Side-chain swaps in a nanobody against an RNA 2',3'-cyclic phosphodiesterase

The starting design is a nanobody that sits against a largely helical patch of the RNA 2',3'-cyclic phosphodiesterase from Wenzhouxiangella, touching it with all three CDR loops and part of its framework. All the structures and outcomes here come from computation, and none has been measured.

Target sequence: MAPAESTGTRRLFFALWPDAPLREELLRRRALLKPSGWRAVPAHNLHLTLLFLGNQPSSALGDIDALGGQLGLERSRLRLDRFGWFPGARVLWLGGSAPDPIQAWVDALSSGMDSLGLSVERRPFKPHVTLFRRVLEAPDLPEPEPLDWSVRGLSLIESLPSRPYQVLRTWSVN

Starting nanobody: QVQLVESGGGLVQAGGSLRLSCAASGSISDDNFVGWYRQAPGKQRELVAAILPGGRTNYADSVKGRFTLSRDNAKNTVYLQMNSLKPEDTAVYYCNVIPGRLYWGQGTQVTVSS

Predicted starting complex, target first:
Amino acid sequence: MAPAESTGTRRLFFALWPDAPLREELLRRRALLKPSGWRAVPAHNLHLTLLFLGNQPSSALGDIDALGGQLGLERSRLRLDRFGWFPGARVLWLGGSAPDPIQAWVDALSSGMDSLGLSVERRPFKPHVTLFRRVLEAPDLPEPEPLDWSVRGLSLIESLPSRPYQVLRTWSVN
Amino acid sequence: QVQLVESGGGLVQAGGSLRLSCAASGSISDDNFVGWYRQAPGKQRELVAAILPGGRTNYADSVKGRFTLSRDNAKNTVYLQMNSLKPEDTAVYYCNVIPGRLYWGQGTQVTVSS
Repeated sequence: MAPAESTGTRRLFFALWPDAPLREELLRRRALLKPSGWRAVPAHNLHLTLLFLGNQPSSALGDIDALGGQLGLERSRLRLDRFGWFPGARVLWLGGSAPDPIQAWVDALSSGMDSLGLSVERRPFKPHVTLFRRVLEAPDLPEPEPLDWSVRGLSLIESLPSRPYQVLRTWSVN
Repeated sequence: QVQLVESGGGLVQAGGSLRLSCAASGSISDDNFVGWYRQAPGKQRELVAAILPGGRTNYADSVKGRFTLSRDNAKNTVYLQMNSLKPEDTAVYYCNVIPGRLYWGQGTQVTVSS
């Protein structure tokens, strides 16, 4: 009665998910870059991760969904005003600083996962939208026109092998 | 926005008991996540015990069988009954409610002498 962990797990994360106009604005900023062998993130996968959950038991999905629904959401503005590069992950991104309300959501989600007895990797929250992968060498990065993201909620997302991310649930302000 | 006030800490001999209270300024219901956390000097804050929506409880292994959560919704108060206390239980204890307070407060000090 103990099937392999991989058959009973789902790879999940909480994220800010752009609507179509915001996605177009993200693509407009990405167009300033001159790729050199980089792999563009498909437009439909552009997002800003709040908390990566990793592989979680399928049986926990209901509890994780309830946690997302219990956040005290409020409208917030997230400013993405710089390109950056994470050399370890080999990703080029558009990012910015965490506004207090968004940081508070991340903290509440992390605490809620603790309360559920579910493990998550702890790391500082650094808001960013990955634009390209396989960026092996330090890129030349122009300064983008700042992009203001009118944040109205968050989503629970599933990562599936070789498939677009699946939005499982979205919670919106009011 | 819910304000939370922890109380009930103090100095106690090993093997003794304390009851911590977490009083909320607003409504606490069966739909809230409620948790107790603790932080010893030089250590990271850790979950001690939680009440999930619907009333299911979760306890850290180090406190199972010794600590008991309860809730009095009429008083908007959550309690942590701590029995068979050990010196390693010495810490500042904090409560948190989701949705509600998003930041940690002052907590209440528990000191267990050997």

Numbering runs sequentially along each chain, without an antibody scheme. The nanobody's F33 lies against the target's L67, Q70 and L116, while D31, I98 and P99 gather around that same Q70. In CDR2, A50, L52 and N58 meet the target around S115, and R56 forms a salt bridge with its D63. From the framework, Y37 hydrogen-bonds to the target's S111 and S115, L47 touches D114 and S115, and Q44 reaches R122. Each variant is built on the best design so far, the incumbent, and compared with it.

The first variant combines F33L and R56L, and predicted binding is weaker. The model cannot place it confidently. Leucine gives up the broad ring that covers the target's L67 and L116, and it cannot replace arginine's salt bridge to D63. Either loss could be responsible.

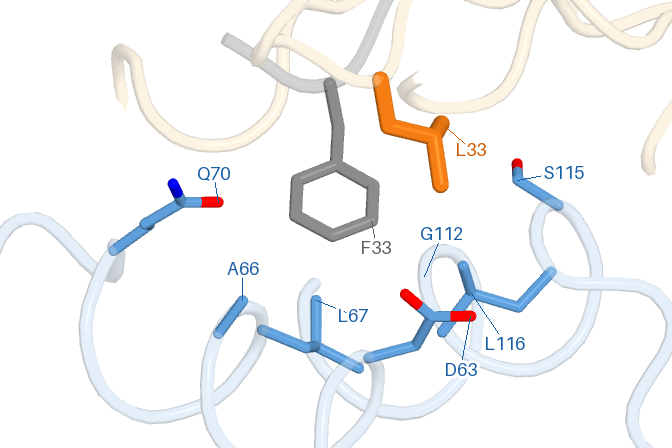
F33L near the target's L67, Q70 and L116, with the old side chain in gray, the new one in orange and target residues in blue. Only one of the repeated predictions is pictured each time, with dashes for its possible hydrogen bonds; the discussion ignores those that don't recur across predictions.

With N58W in CDR2, computed binding goes down and the pose becomes uncertain. Asparagine hydrogen-bonds to the backbone of the target's S115, and a bulky indole probably cannot reproduce that short polar contact.

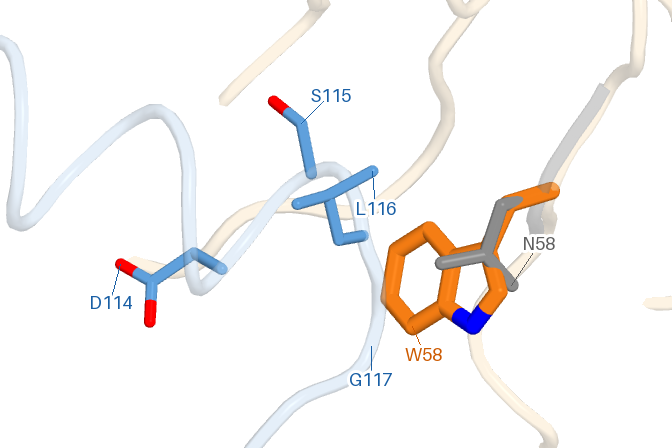
N58W laid onto the incumbent's pose, beside the target's D114 through G117.

F33H, in CDR1, scores about level with the incumbent, which stays. Histidine keeps the contact with the target's L116 and hydrogen-bonds to Q70, but no longer touches L67. Elsewhere, the nanobody's I98 gains the target's A108 and Q44 loses its bond to R122. A flat ring of similar size seems able to trade some nonpolar contact for a polar one.

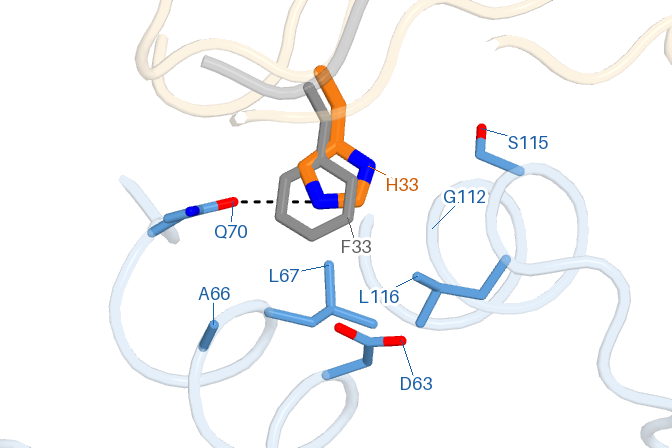
F33H with the target's L67, Q70 and L116.

A50N makes predicted binding weaker, with no dependable pose to inspect. The original alanine sits directly against the target's S115, so there may be too little room for a larger, polar amide.

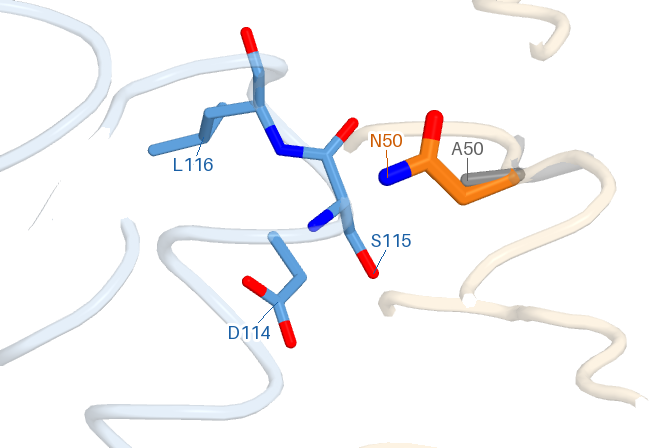
A50N laid onto the incumbent's pose, next to the target's D114, S115 and L116.

In CDR3, I98T scores below the incumbent and leaves the docking unresolved. Isoleucine rests against the target's Q70. Threonine keeps the branched shape but is shorter and carries a hydroxyl, so it probably offers too little nonpolar surface.

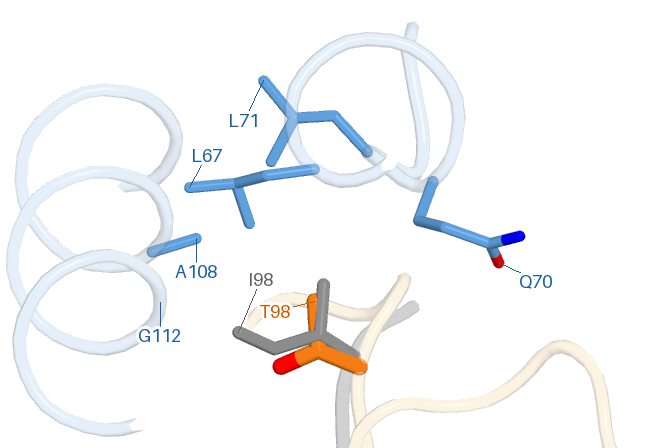
I98T laid onto the incumbent's pose, near the target's L67, Q70 and A108.

Computed binding goes down with L52Y, and no clear pose emerges. Leucine fits against the target's S115 and L116, where a long, rigid phenol ring may be hard to accommodate.

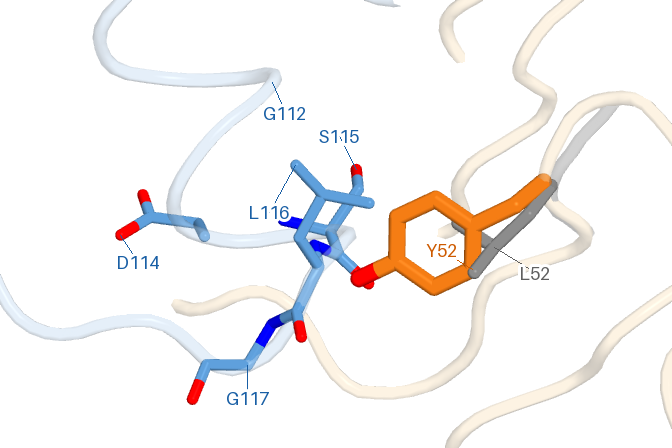
L52Y laid onto the incumbent's pose, facing the target's S115 and L116.

Pairing F33L with I98F gives weaker predicted binding and an unreliable placement. Both original residues touch the target's Q70, and the swaps in effect move a ring from one to the other. That exchange apparently fails to preserve the fit, though the two effects cannot be separated.

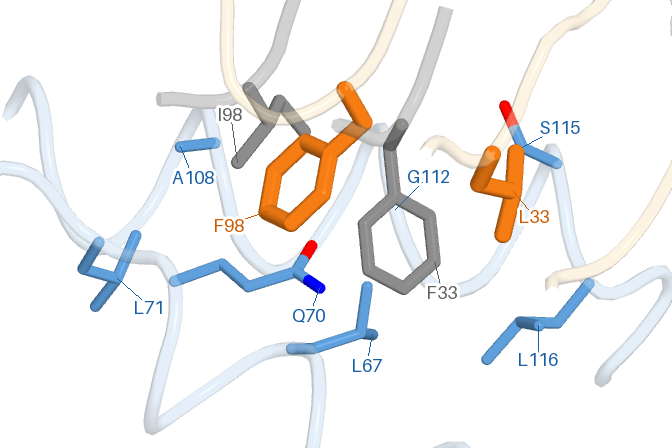
F33L and I98F around the target's L67, Q70 and L116.

Y103K, at the end of CDR3, scores above the incumbent and takes its place. Neither tyrosine nor lysine holds a steady contact with the target. The nanobody's Y37 now rests against the target's D114, while Q44 loses its bond to R122. Added positive charge might suit the acidic residues on this face, but the contacts do not explain the gain.

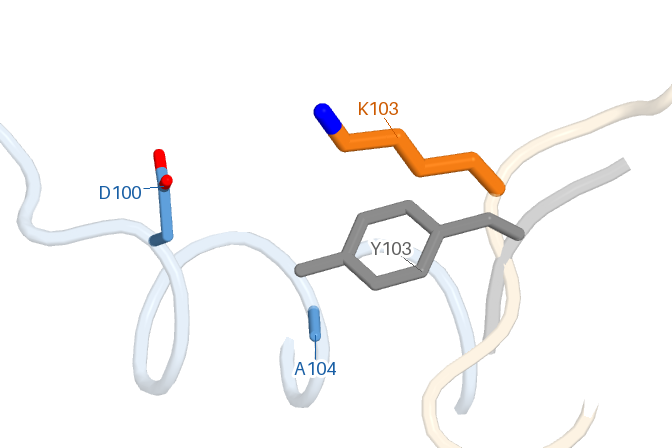
Y103K with the target's D100 and A104.

On this new background, F33Y with L52F makes predicted binding much weaker, and the pose is uncertain. Both original residues touch the target's L116, and both swaps add bulk. Crowding is plausible and would agree with L52Y, but neither swap is tested alone.

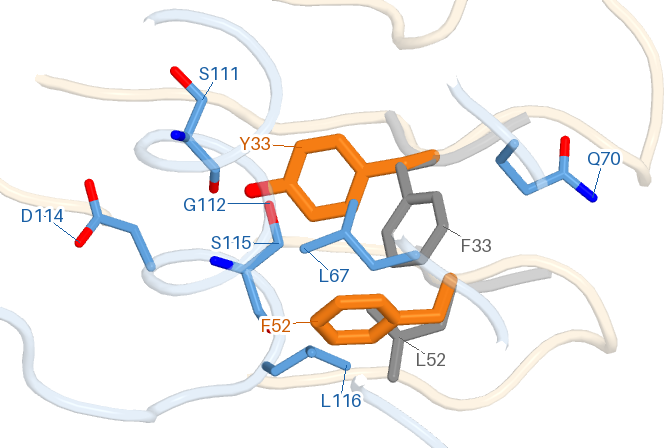
F33Y and L52F laid onto the incumbent's pose, near the target's L67, S115 and L116.

D31N leaves computed binding essentially unchanged and is not kept. This CDR1 residue hydrogen-bonds to the target's Q70 through its backbone, which asparagine does equally well. The incumbent's contact from I98 to the target's L67 drops out, as does a salt bridge from its R101 to E74, with no evident net cost.

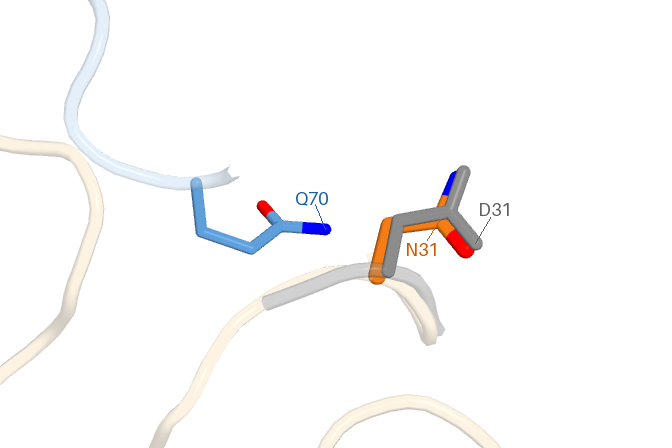
D31N beside the target's Q70.

F33K scores far below the incumbent, and the model finds no trustworthy arrangement. A flexible, charged chain replaces the ring lying on the target's L67 and L116. Since histidine is tolerated, the likely trouble is losing the flat shape or putting a full charge against leucines, more than polarity as such.

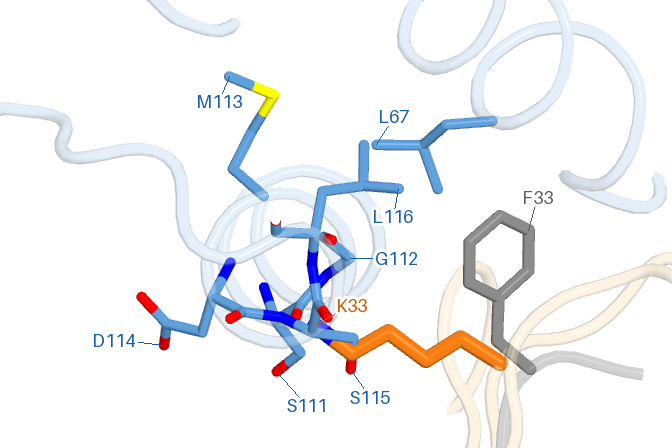
F33K laid onto the incumbent's pose, near the target's L67, G112 and L116.

With I98W, computed binding goes down sharply and the docking is in doubt. In the current incumbent, this isoleucine nestles among the target's L67, A108 and S111. Tryptophan is also hydrophobic, but probably too large for that space between helices.

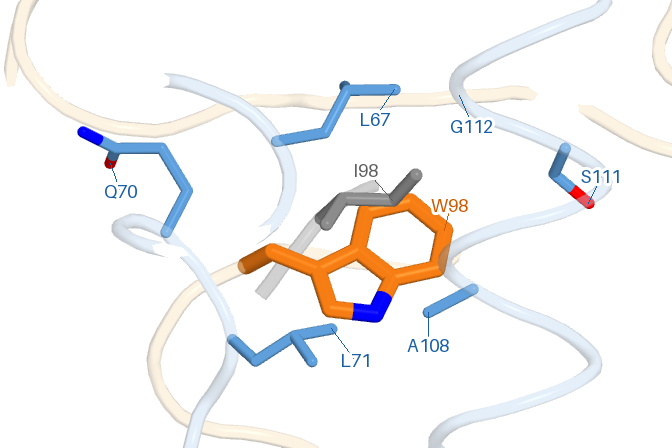
I98W among the target's L67, A108 and S111.

Predicted binding is much weaker for I98D, again without a settled pose. Aspartate would bring a negative charge to the target's L67 and A108, which cannot compensate it. Together with threonine and tryptophan, this suggests that both size and nonpolar character matter here.

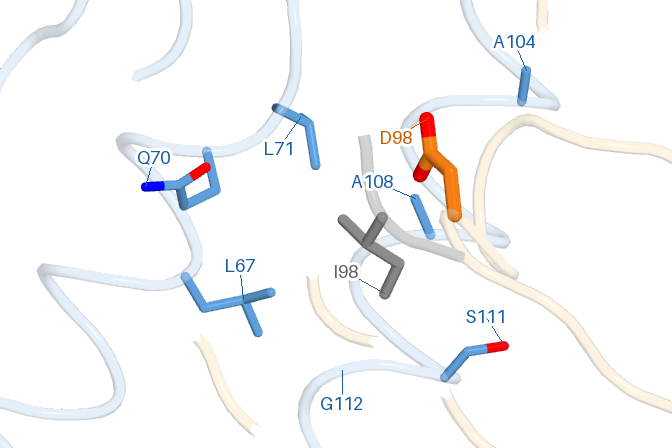
I98D laid onto the incumbent's pose, near the target's L67, A108 and S111.

R56Q scores well below the incumbent and cannot be placed reliably. Glutamine is polar, but shorter than arginine and neutral, so it cannot form the salt bridge to the target's D63. This single swap points to that charge pair as an anchor, consistent with the earlier variant containing R56L.

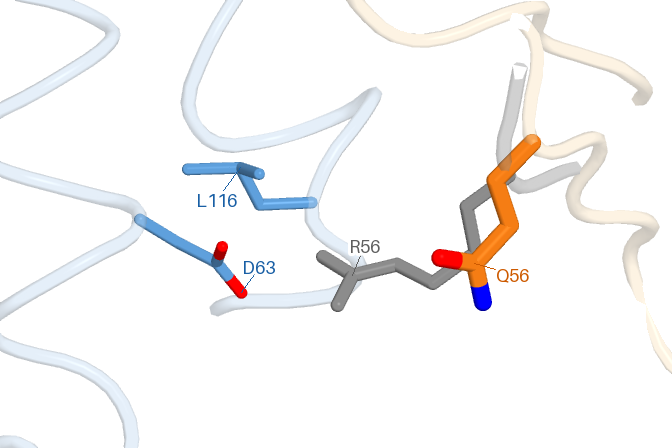
R56Q laid onto the incumbent's pose, with the target's D63 and L116.

L52I makes predicted binding stronger and joins Y103K in the incumbent. Isoleucine touches the same target residues as leucine, S115 and L116. Its branch nearer the backbone may fit more neatly at a position where variants with rings fare poorly. The contacts do not show why it helps, and some even disappear: the nanobody's Y37 eases off the target's D114, L47 off S115 and I98 off L67.

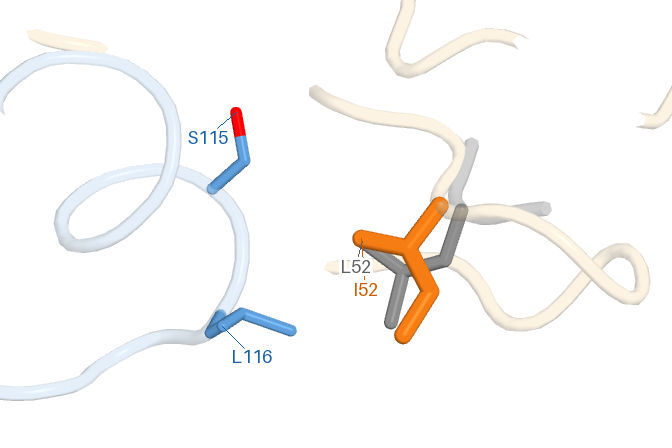
L52I against the target's S115 and L116.

Computed binding goes down a long way with P53L. The proline has no steady contact with the target, and leucine only grazes A66 and Q70. Proline may be holding CDR2 in a shape that positions I52, R56 and N58, though the contacts alone cannot establish that.

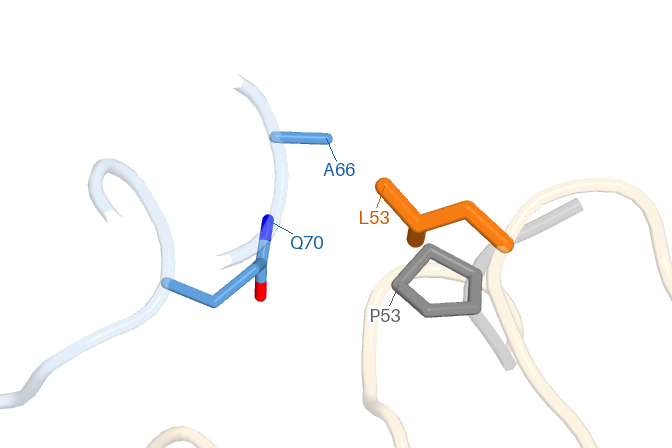
P53L near the target's A66 and Q70.

N58L together with I98L scores far below the incumbent, leaving no credible pose. The first swap removes the amide that bonds to the backbone of the target's S115. The second shifts the branching of a side chain that now touches the target's A108 and S111. Both positions have resisted other swaps, so either could be at fault.

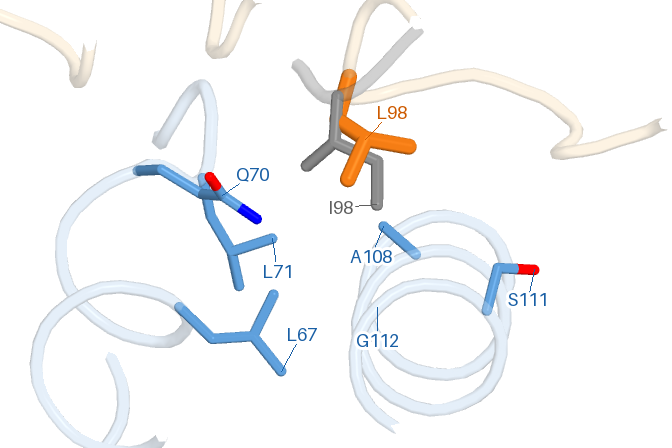
I98L with the target's L67, A108 and S111.

With D31I and P99K, predicted binding is much stronger, and both swaps are kept. I31 loses the backbone bond to the target's Q70 and makes no steady contact, while K99 only brushes the Q70 that proline lay against. The gains appear elsewhere: the nanobody's F33 reaches the target's G112, Y37 hydrogen-bonds to D114, and N96 bonds to S111. Y37 gives up its bond to the S111 backbone, and I98 loses contact with that serine. Removing proline may let CDR3 resettle, and the more positive charge may suit this acidic face, but neither swap can be credited alone.

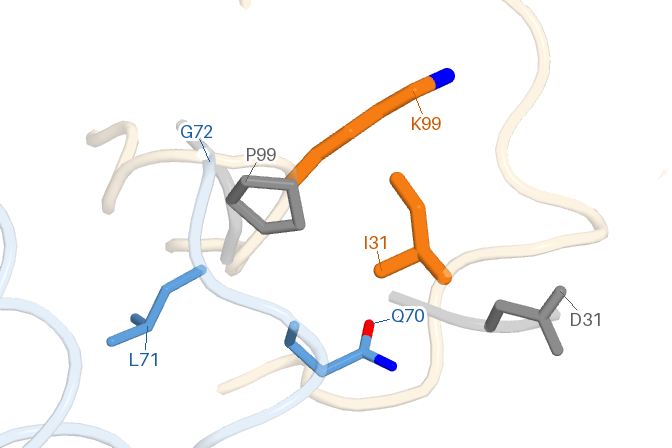
D31I and P99K near the target's Q70, L71 and G72.

The best design overall carries D31I, L52I, P99K and Y103K. It has a confidently modelled interface and much stronger predicted binding than the start.

Final nanobody: QVQLVESGGGLVQAGGSLRLSCAASGSISDINFVGWYRQAPGKQRELVAAIIPGGRTNYADSVKGRFTLSRDNAKNTVYLQMNSLKPEDTAVYYCNVIKGRLKWGQGTQVTVSS

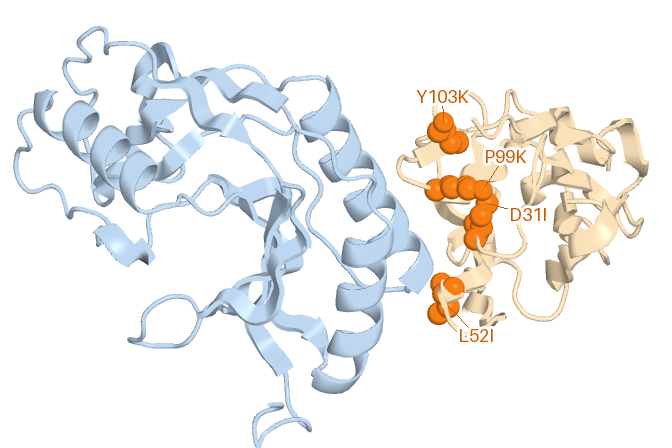
The final complex, with the target in pale blue, the nanobody in pale orange and the side chains that differ from the start as orange spheres.

Against this target, the predictions favor a closely fitted nonpolar center. The nanobody needs a compact ring at 33 over the target's L67, Q70 and L116, with phenylalanine and histidine about equal. Isoleucine is preferred at 98, against the target's A108, and at 52, against S115 and L116, with a small alanine alongside at 50.

Around that center, the predictions favor keeping the nanobody's R56 paired with the target's D63 and its N58 bonded to the backbone of S115 and L116. In the final model, the nanobody's Y37 and N96 hydrogen-bond to the target's S111, and Y37 also to D114. CDR3 adds backbone bonds from G100 to the target's Q70 and G72, salt bridges from R101 to its E74 and D100, and nonpolar contact from L102 around its A108, although none of these positions is itself varied.

The swaps to avoid are large rings at the nanobody's 52, 58 or 98, charges at 33 or 98, a shorter polar residue at 98, a larger one at 50, and loss of R56 or P53. The predicted gains come from a subtle change of shape at 52 and from peripheral swaps, among 31, 99 and 103, that make the nanobody more positive while leaving those anchors in place.